Student: How does a binder grip a site where a few hydrophobic side chains lie among acidic ones, which are costly to pull out of water? The target is Cys-tRNA(Pro)/Cys-tRNA(Cys) deacylase from the Terrabacteria group, and the binder is an 86-residue helical minibinder.

Target sequence: MDKTNVMRLLAAKNIKYIEKTYSEEISDGESIARCLNEDPDCVFKTLITENDKREHYVFCVPVNKELDLKKAAKEVGCKSIVMIKQKELLPLTGYIHGGCSPIGLKKQFPVFIDETAQLFDLIYVSGGRRGYQVGLNPDDLINLVSGKYADLEKN

Starting binder sequence: GEAAADAEIDALIEQGRREFGEGEALTEDPELKRLIRKAARWFKKRARELQASALPGEEQLRQARETFEQRMRNRRRKRAERLAAQ

Computed backbone of the complex, before any changes:
């Protein structure tokens, strides 16, 4: 199995993780969870956003949930949060759509992870390439990315 | 069936609230209260999925409850450690 930069970073930090692969043809997070027989509440998508001053923030929420942009802005302490345009993803993060991970971002952006991650011993995020996923303990992820848990899901 | 399973799930959620939430409810920690409510909704959703897919869902729900209880104990301990360090 090929190792991604995400996996190399986890190994270098001696962080326990699970590697999973899936067909690159599958791009929808809920479909990926079904393919891998995973609870979609445990599979987190990584969303890159910007505030009104073009400062960037990273939010991780379950693939079967939506990010609440008002909750996100409140958590950051800014006027507004919006999603970046897809064309901006690669230059900002080094990742392409369907392969964006909170781990190994080429710039340090503040990272927020939906608080429901704390319900699970193991959550899944992108392995940094389409077709790759890593599963790890959410507290290990928080510590690795210097992130914070927050209430991020739409009701 | 379904009514009996729903009642058992509600009883487990209520028991978890009593065992883990009474002291926290008195301290009014809003983050913990919110997380407990989200966990209760997850338990209910998971139980319905297990009922729809196959029996025996009770063992899986019991395991999920044990995992949740352990995480909440760890969360309380970490919170206490943060407060003591201030």
């Amino acid at each position: 199995m090929d190792k991604t930069n995400v996996m190399r970073l986890l190994a270098a930090k001696n962080i326990k993780y699970i590697e999973k692969t899936y067909s690159e043809e599958i791009s929808d997070g809920e479909s990926i969870a079904r393919c891998l027989n995973e609870d979609p509440d445990c599979v987190f998508k990584t969303l890159i956003t910007e505030n009104d001053k073009r400062e960037h923030y990273v939010f991780c929420v379950p693939v079967n949930k939506e990010l609440d942009l008002k909750k996100a802005a409140k958590e950051v302490g800014c006027k507004s949060i919006v999603m970046i345009k897809q064309k901006e993803l690669l230059p900002l993060t080094g990742y392409i759509h369907g392969g964006c991970s909170p781990i190994g971002l080429k710039k340090q952006f503040p990272v927020f992870i939906d608080e429901t991650a704390q319900l699970f011993d193991l959550i899944y995020v992108s392995g940094g390439r389409r077709g790759y996923q890593v599963g790890l303990n959410p507290d290990d992820l928080i510590n690795l990315v210097s992130g914070k848990y927050a209430d991020l899901e739409k009701n | 069936g379904e009514a009996a399973a729903d009642a058992e799930i509600d009883a487990l959620i209520e028991q978890g609230r009593r065992e883990f939430g009474e002291g926290e409810a008195l301290t009014e920690d809003p983050e913990l209260k919110r997380l407990i409510r989200k966990a209760a909704r997850w338990f209910k959703k998971r139980a319905r999925e297990l009922q729809a897919s196959a029996l025996p869902g009770e063992e899986q729900l019991r395991q999920a409850r044990e995992t949740f209880e352990q995480r909440m104990r760890n969360r309380r301990r970490k919170r206490a450690e943060r407060l003591a360090a201030q």

Tutor: The starting design offers positive side chains to target D41, E115, D121, D139 and D151, and hydrophobic ones to target L119 and F120. Every structure and binding outcome we discuss is predicted, and none is measured. Each round makes swaps in the binder and is compared with the parent, the best design so far.

Student: Round one is L35N/R71Y. L35 on helix 2 lies against target E115, Q118 and L119, while R71 on helix 3 forms a salt bridge with target D121. What happens?

Tutor: Predicted affinity is lower, and the binder cannot be placed reliably. A polar amide at 35 or the missing salt bridge could be responsible, but the swaps cannot be separated here.

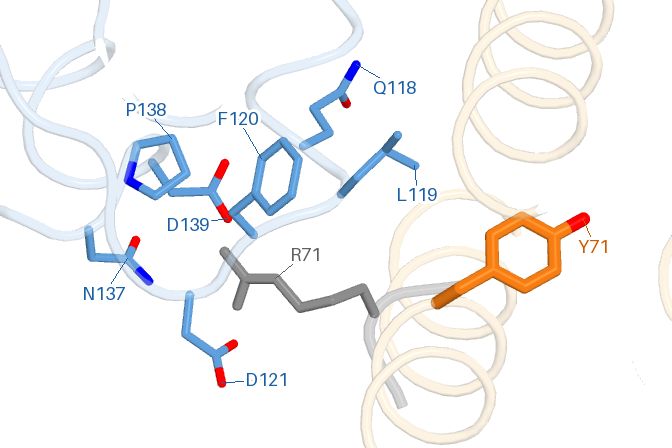
R71Y laid onto the parent's pose, with the old side chain gray, the new one orange, and target residues including L119, F120 and D121 blue. Throughout, dashed lines are the polar contacts of just the one model drawn; the description keeps to bonds found in a majority of the models.

Student: What about L35D alone, replacing that same leucine beside target E115, Q118 and L119?

Tutor: Predicted affinity is far lower, with no dependable pose. Aspartate probably sacrifices hydrophobic packing while bringing negative charge close to target E115.

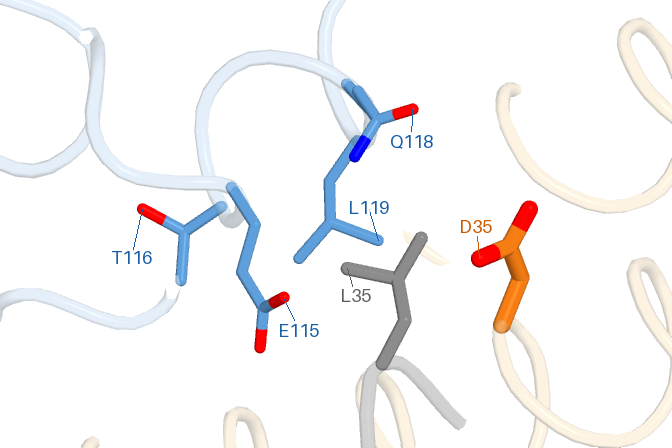
L35D beside target E115, T116, Q118 and L119.

Student: R34H/K45Y changes helix 2, where R34 forms salt bridges with target E115 and D151, and K45 pairs with target D41 near target K65. How does it fare?

Tutor: It comes out lower in predicted affinity, and its placement is uncertain. Both swaps give up positive charge facing acids, a plausible cost that cannot be assigned to either alone.

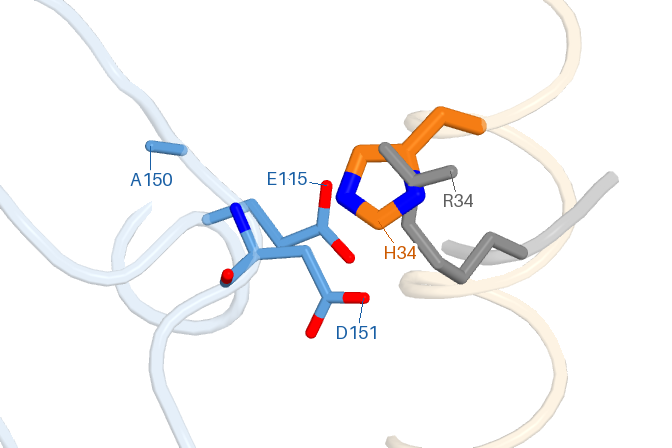
R34H laid onto the parent's pose, near target E115, A150 and D151.

Student: And L35Y/T67R? L35 sits against target E115, Q118 and L119, while T67 on helix 3 has no consistent partner.

Tutor: This pair gives far lower predicted affinity and no trustworthy pose. Tyrosine may be too bulky or polar for the leucine's place, though T67R could contribute.

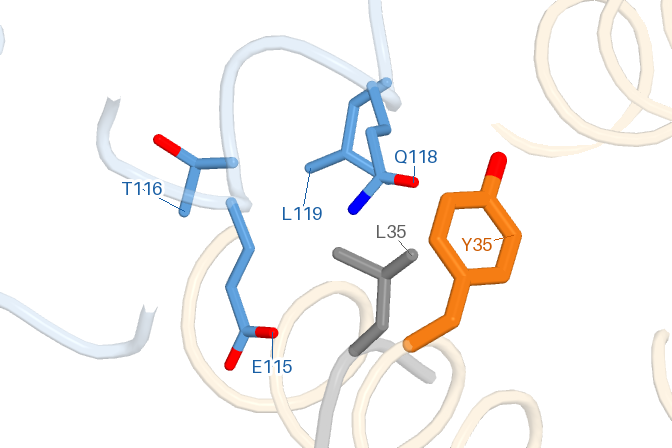
L35Y among target E115, T116, Q118 and L119.

Student: A39 on helix 2 touches target L119. What does A39V do?

Tutor: It lowers predicted affinity, so the start remains the parent. No clear pose emerges, but branched valine may crowd a close contact, and it suits helices less well than alanine.

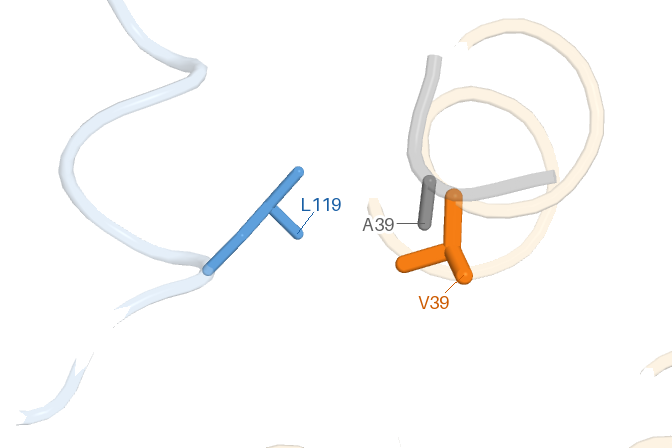
A39V next to target L119.

Student: In G23L/R71F, G23 on helix 1 has no regular target contact, and R71 pairs with target D121. What is the result?

Tutor: Predicted affinity is far higher, and this becomes the parent. F71 rests against target L119 and F120, while L23 finds no steady partner and binder L35 loses touch with target Q118 and L119. Covering the hydrophobic patch with a ring is the likely benefit, although neither swap is isolated. The similar tyrosine in round one came with L35N, which may have masked any gain.

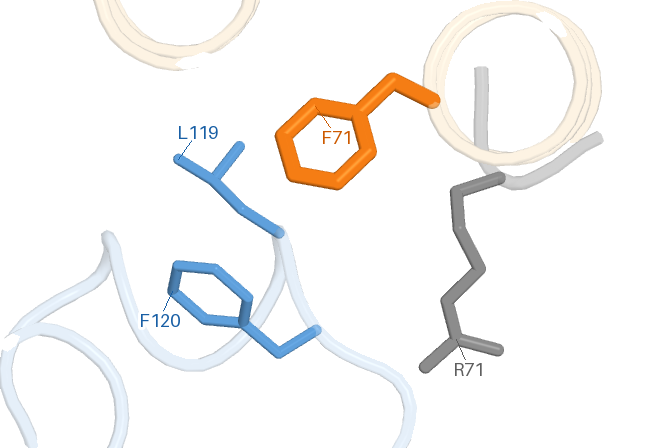
R71F by target L119 and F120, with the old binder laid onto the new pose.

Student: In this parent, L35 leans only on target E115. How does L35H compare?

Tutor: Predicted affinity falls far lower, and the pose is unresolved. Every replacement tried here is more polar than leucine, suggesting that its hydrophobic character and shape matter more than its contacts reveal.

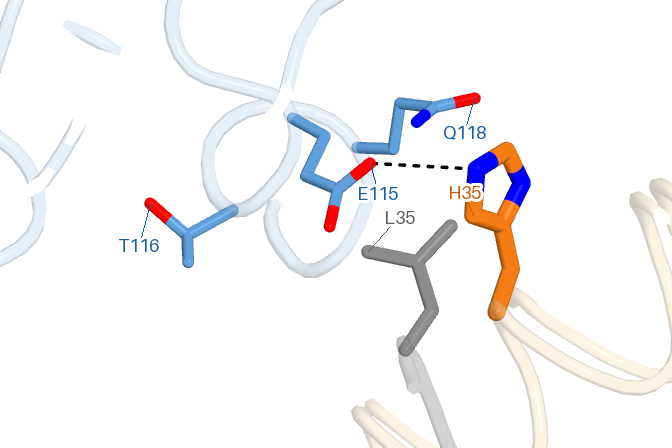
L35H near target E115, T116 and Q118.

Student: What of W42G/R65Y? W42 on helix 2 hydrogen-bonds to target D41 and lies against it and target F120. R65 on helix 3 makes no lasting contact.

Tutor: The variant has far lower predicted affinity and no reliable placement. Glycine removes the side chain's packing and may loosen the helix, though R65Y cannot be excluded.

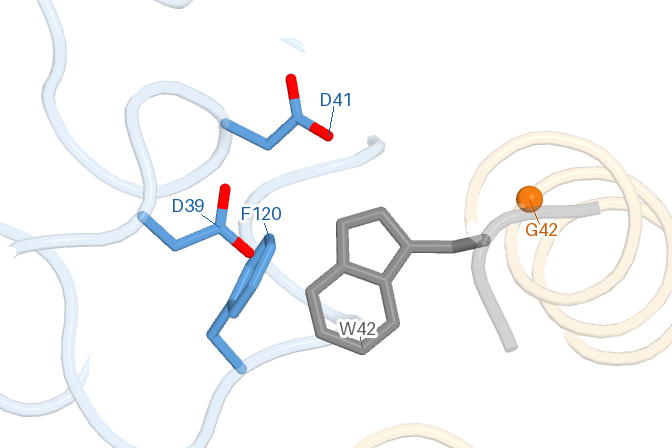
W42G facing target D39, D41 and F120.

Student: R34W replaces the arginine paired with target E115 and D151. Where does that land?

Tutor: Far lower in predicted affinity, without a convincing pose. As a lone swap, it supports the inference that these acids favor a flexible, positive partner at binder position 34.

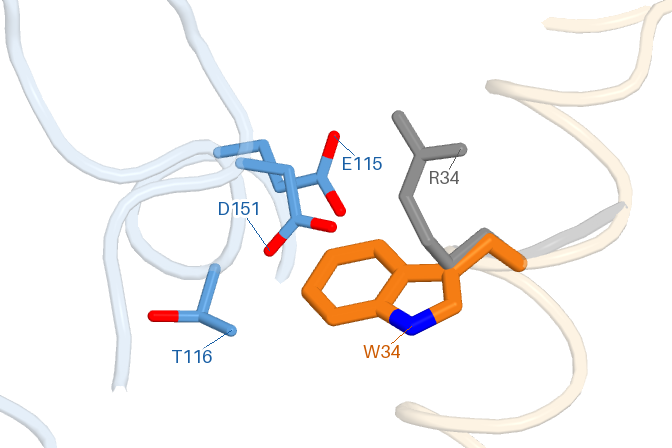
R34W laid onto the parent's pose, beside target E115, T116 and D151.

Student: R75 on helix 3 hydrogen-bonds to the backbone of target Q118 and touches target L119. What follows from R75L?

Tutor: Far higher predicted affinity, making this the new parent. L75 keeps contact with target L119. Binder L35 regains target Q118 and L119, and binder A39 regains target L119, although binder K45 loses its salt bridge. Removing a long, charged side chain may let both helices settle around the target's leucine.

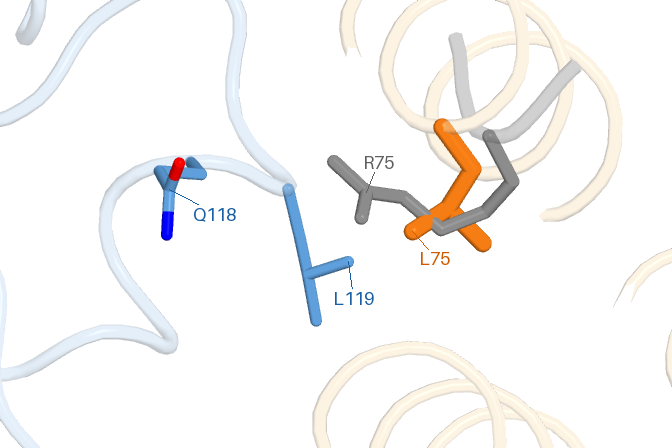
R75L alongside target Q118 and L119.

Student: E31 on helix 2 only grazes target E115. What about E31D?

Tutor: Predicted affinity is essentially unchanged, and the parent stays. D31 also just brushes target E115, so shortening a peripheral side chain while keeping its charge probably alters little.

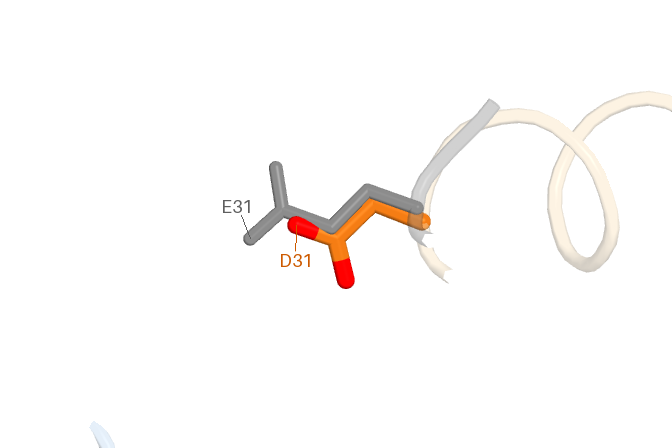
E31D, with no target residue close enough to draw.

Student: And R82M, on helix 3, where the arginine has a glancing contact with target Q118?

Tutor: Predicted affinity holds about level, so the swap is not kept. M82 has no persistent target contact, suggesting that this position contributes little.

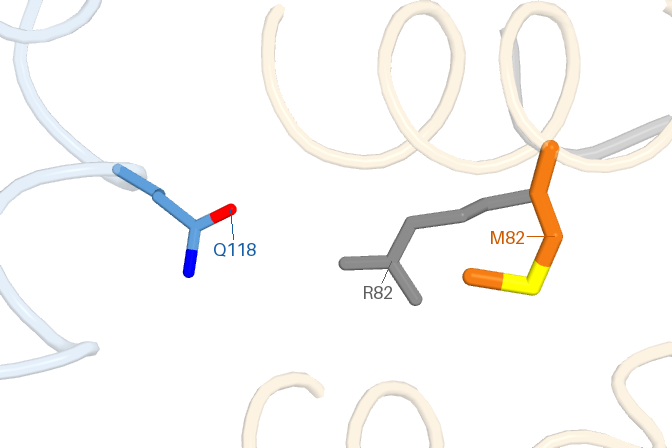
R82M shown with target Q118.

Student: K38 on helix 2 forms salt bridges with target E115 and D151. How does K38Y do?

Tutor: It roughly matches the parent's predicted affinity and is not carried forward. Y38 lies against target T116 and L119, while binder L35 loses contact with target E115. New packing may offset the lost charge pairing.

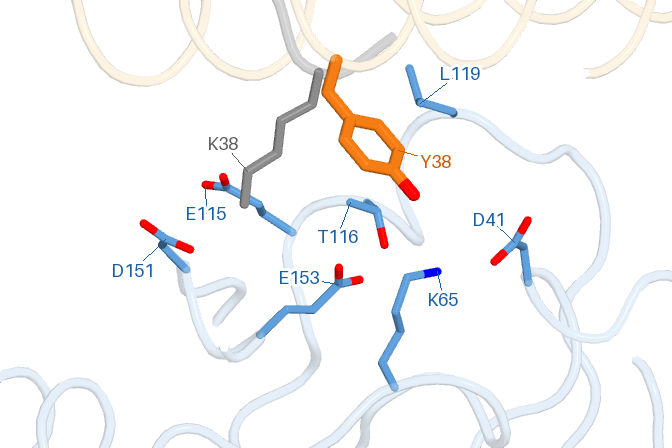
K38Y amid target residues including E115, T116, L119 and D151.

Student: K38H/R73H changes that same lysine along with R73 on helix 3, which pairs with target D121. What happens?

Tutor: Predicted affinity is far lower. H38 touches target T116, H73 has no stable partner, and both positions lose their salt bridges. Since K38Y is tolerated, losing R73 may be the larger cost, but histidine might also pack less well than tyrosine at 38.

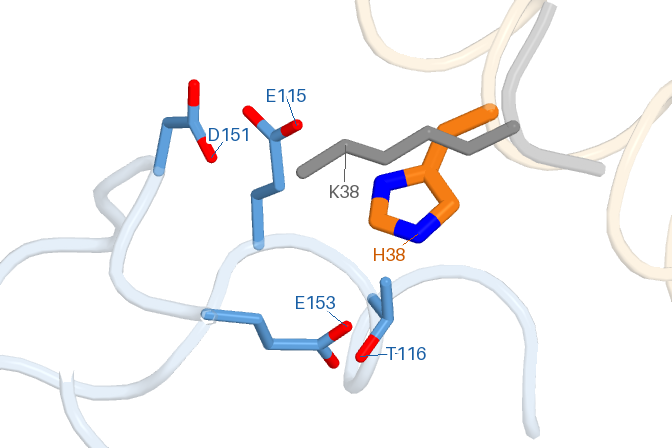
K38H near target E115, T116, D151 and E153.

Student: W42 now rests against target D41, T116 and E153. What does W42I bring?

Tutor: Higher predicted affinity, and it becomes the parent. I42 still touches target D41 and T116. Binder K38 gains contact with target T116, binder K45 recovers its salt bridge to target D41, and binder R46 reaches target D39. A smaller hydrophobic side chain may let its neighbors approach while preserving packing that glycine cannot supply.

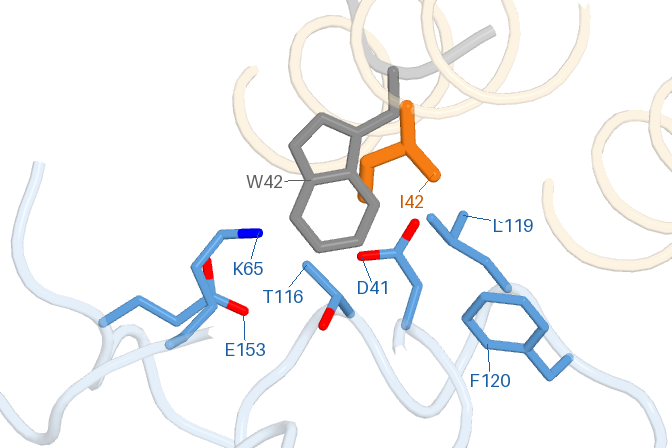
W42I among target residues including D41, T116 and F120.

Student: L75 touches target L119. How does L75Y compare?

Tutor: There is no clear change in predicted affinity, so leucine stays. Y75 holds no steady target contact. Binder R34 gains packing against target E115 as binder L35 loses it, and binder E49 nears the like-charged target D39. These contacts do not readily explain the tie, which hints that removing arginine at 75 matters more than having leucine specifically.

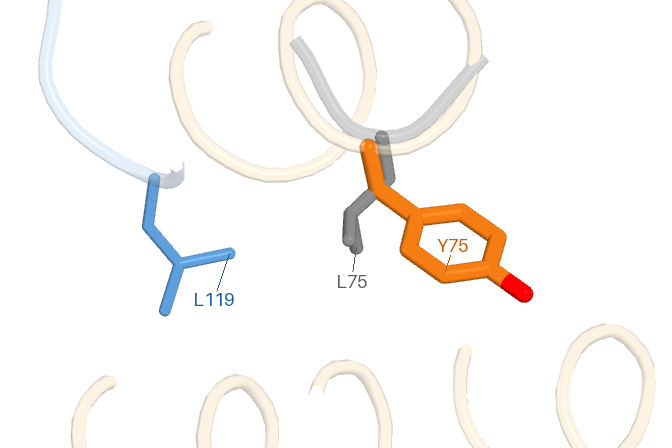
L75Y shown with target L119.

Student: Which design ranks best overall?

Tutor: The one carrying G23L/W42I/R71F/R75L, with far higher predicted affinity than the start and a confidently modelled interface.

Its sequence: GEAAADAEIDALIEQGRREFGELEALTEDPELKRLIRKAARIFKKRARELQASALPGEEQLRQARETFEQFMRNLRRKRAERLAAQ

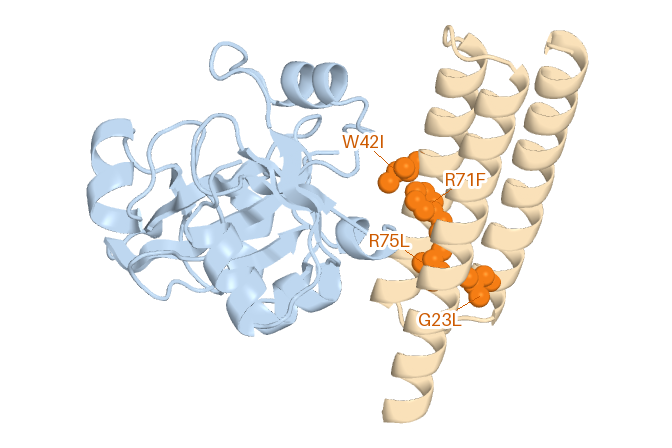
The final complex, with the target pale blue, the binder pale orange, and the G23L/W42I/R71F/R75L side chains as orange spheres.

Student: So what does this target want from a binder?

Tutor: The predictions favor a hydrophobic center bordered by positive charge. Binder L35, A39, F71 and L75 gather around target L119, with F71 also covering target F120. They favor leucine at 35, a small residue at 39, isoleucine over tryptophan at 42, and leucine or tyrosine over arginine at 75. Phenylalanine looks suited to 71, though its evidence is shared with G23L.

Around that center, binder R34 and K38 pair with target E115 and D151, binder K45 and R46 with target D41 and D39 respectively, binder R73 with target D121, and binder R77 and K78 with target D139. Binder Q70 and N74 add hydrogen bonds to the target backbone. The case for positive charge is clearest at 34, whereas 38 also accepts tyrosine, and several of the others are never varied.

The predictions argue against polar or acidic residues at 35, valine at 39 and tryptophan at 34. Glycine at 42 and histidines at 38 and 73 also look unfavorable, with the caution that this evidence comes from paired swaps.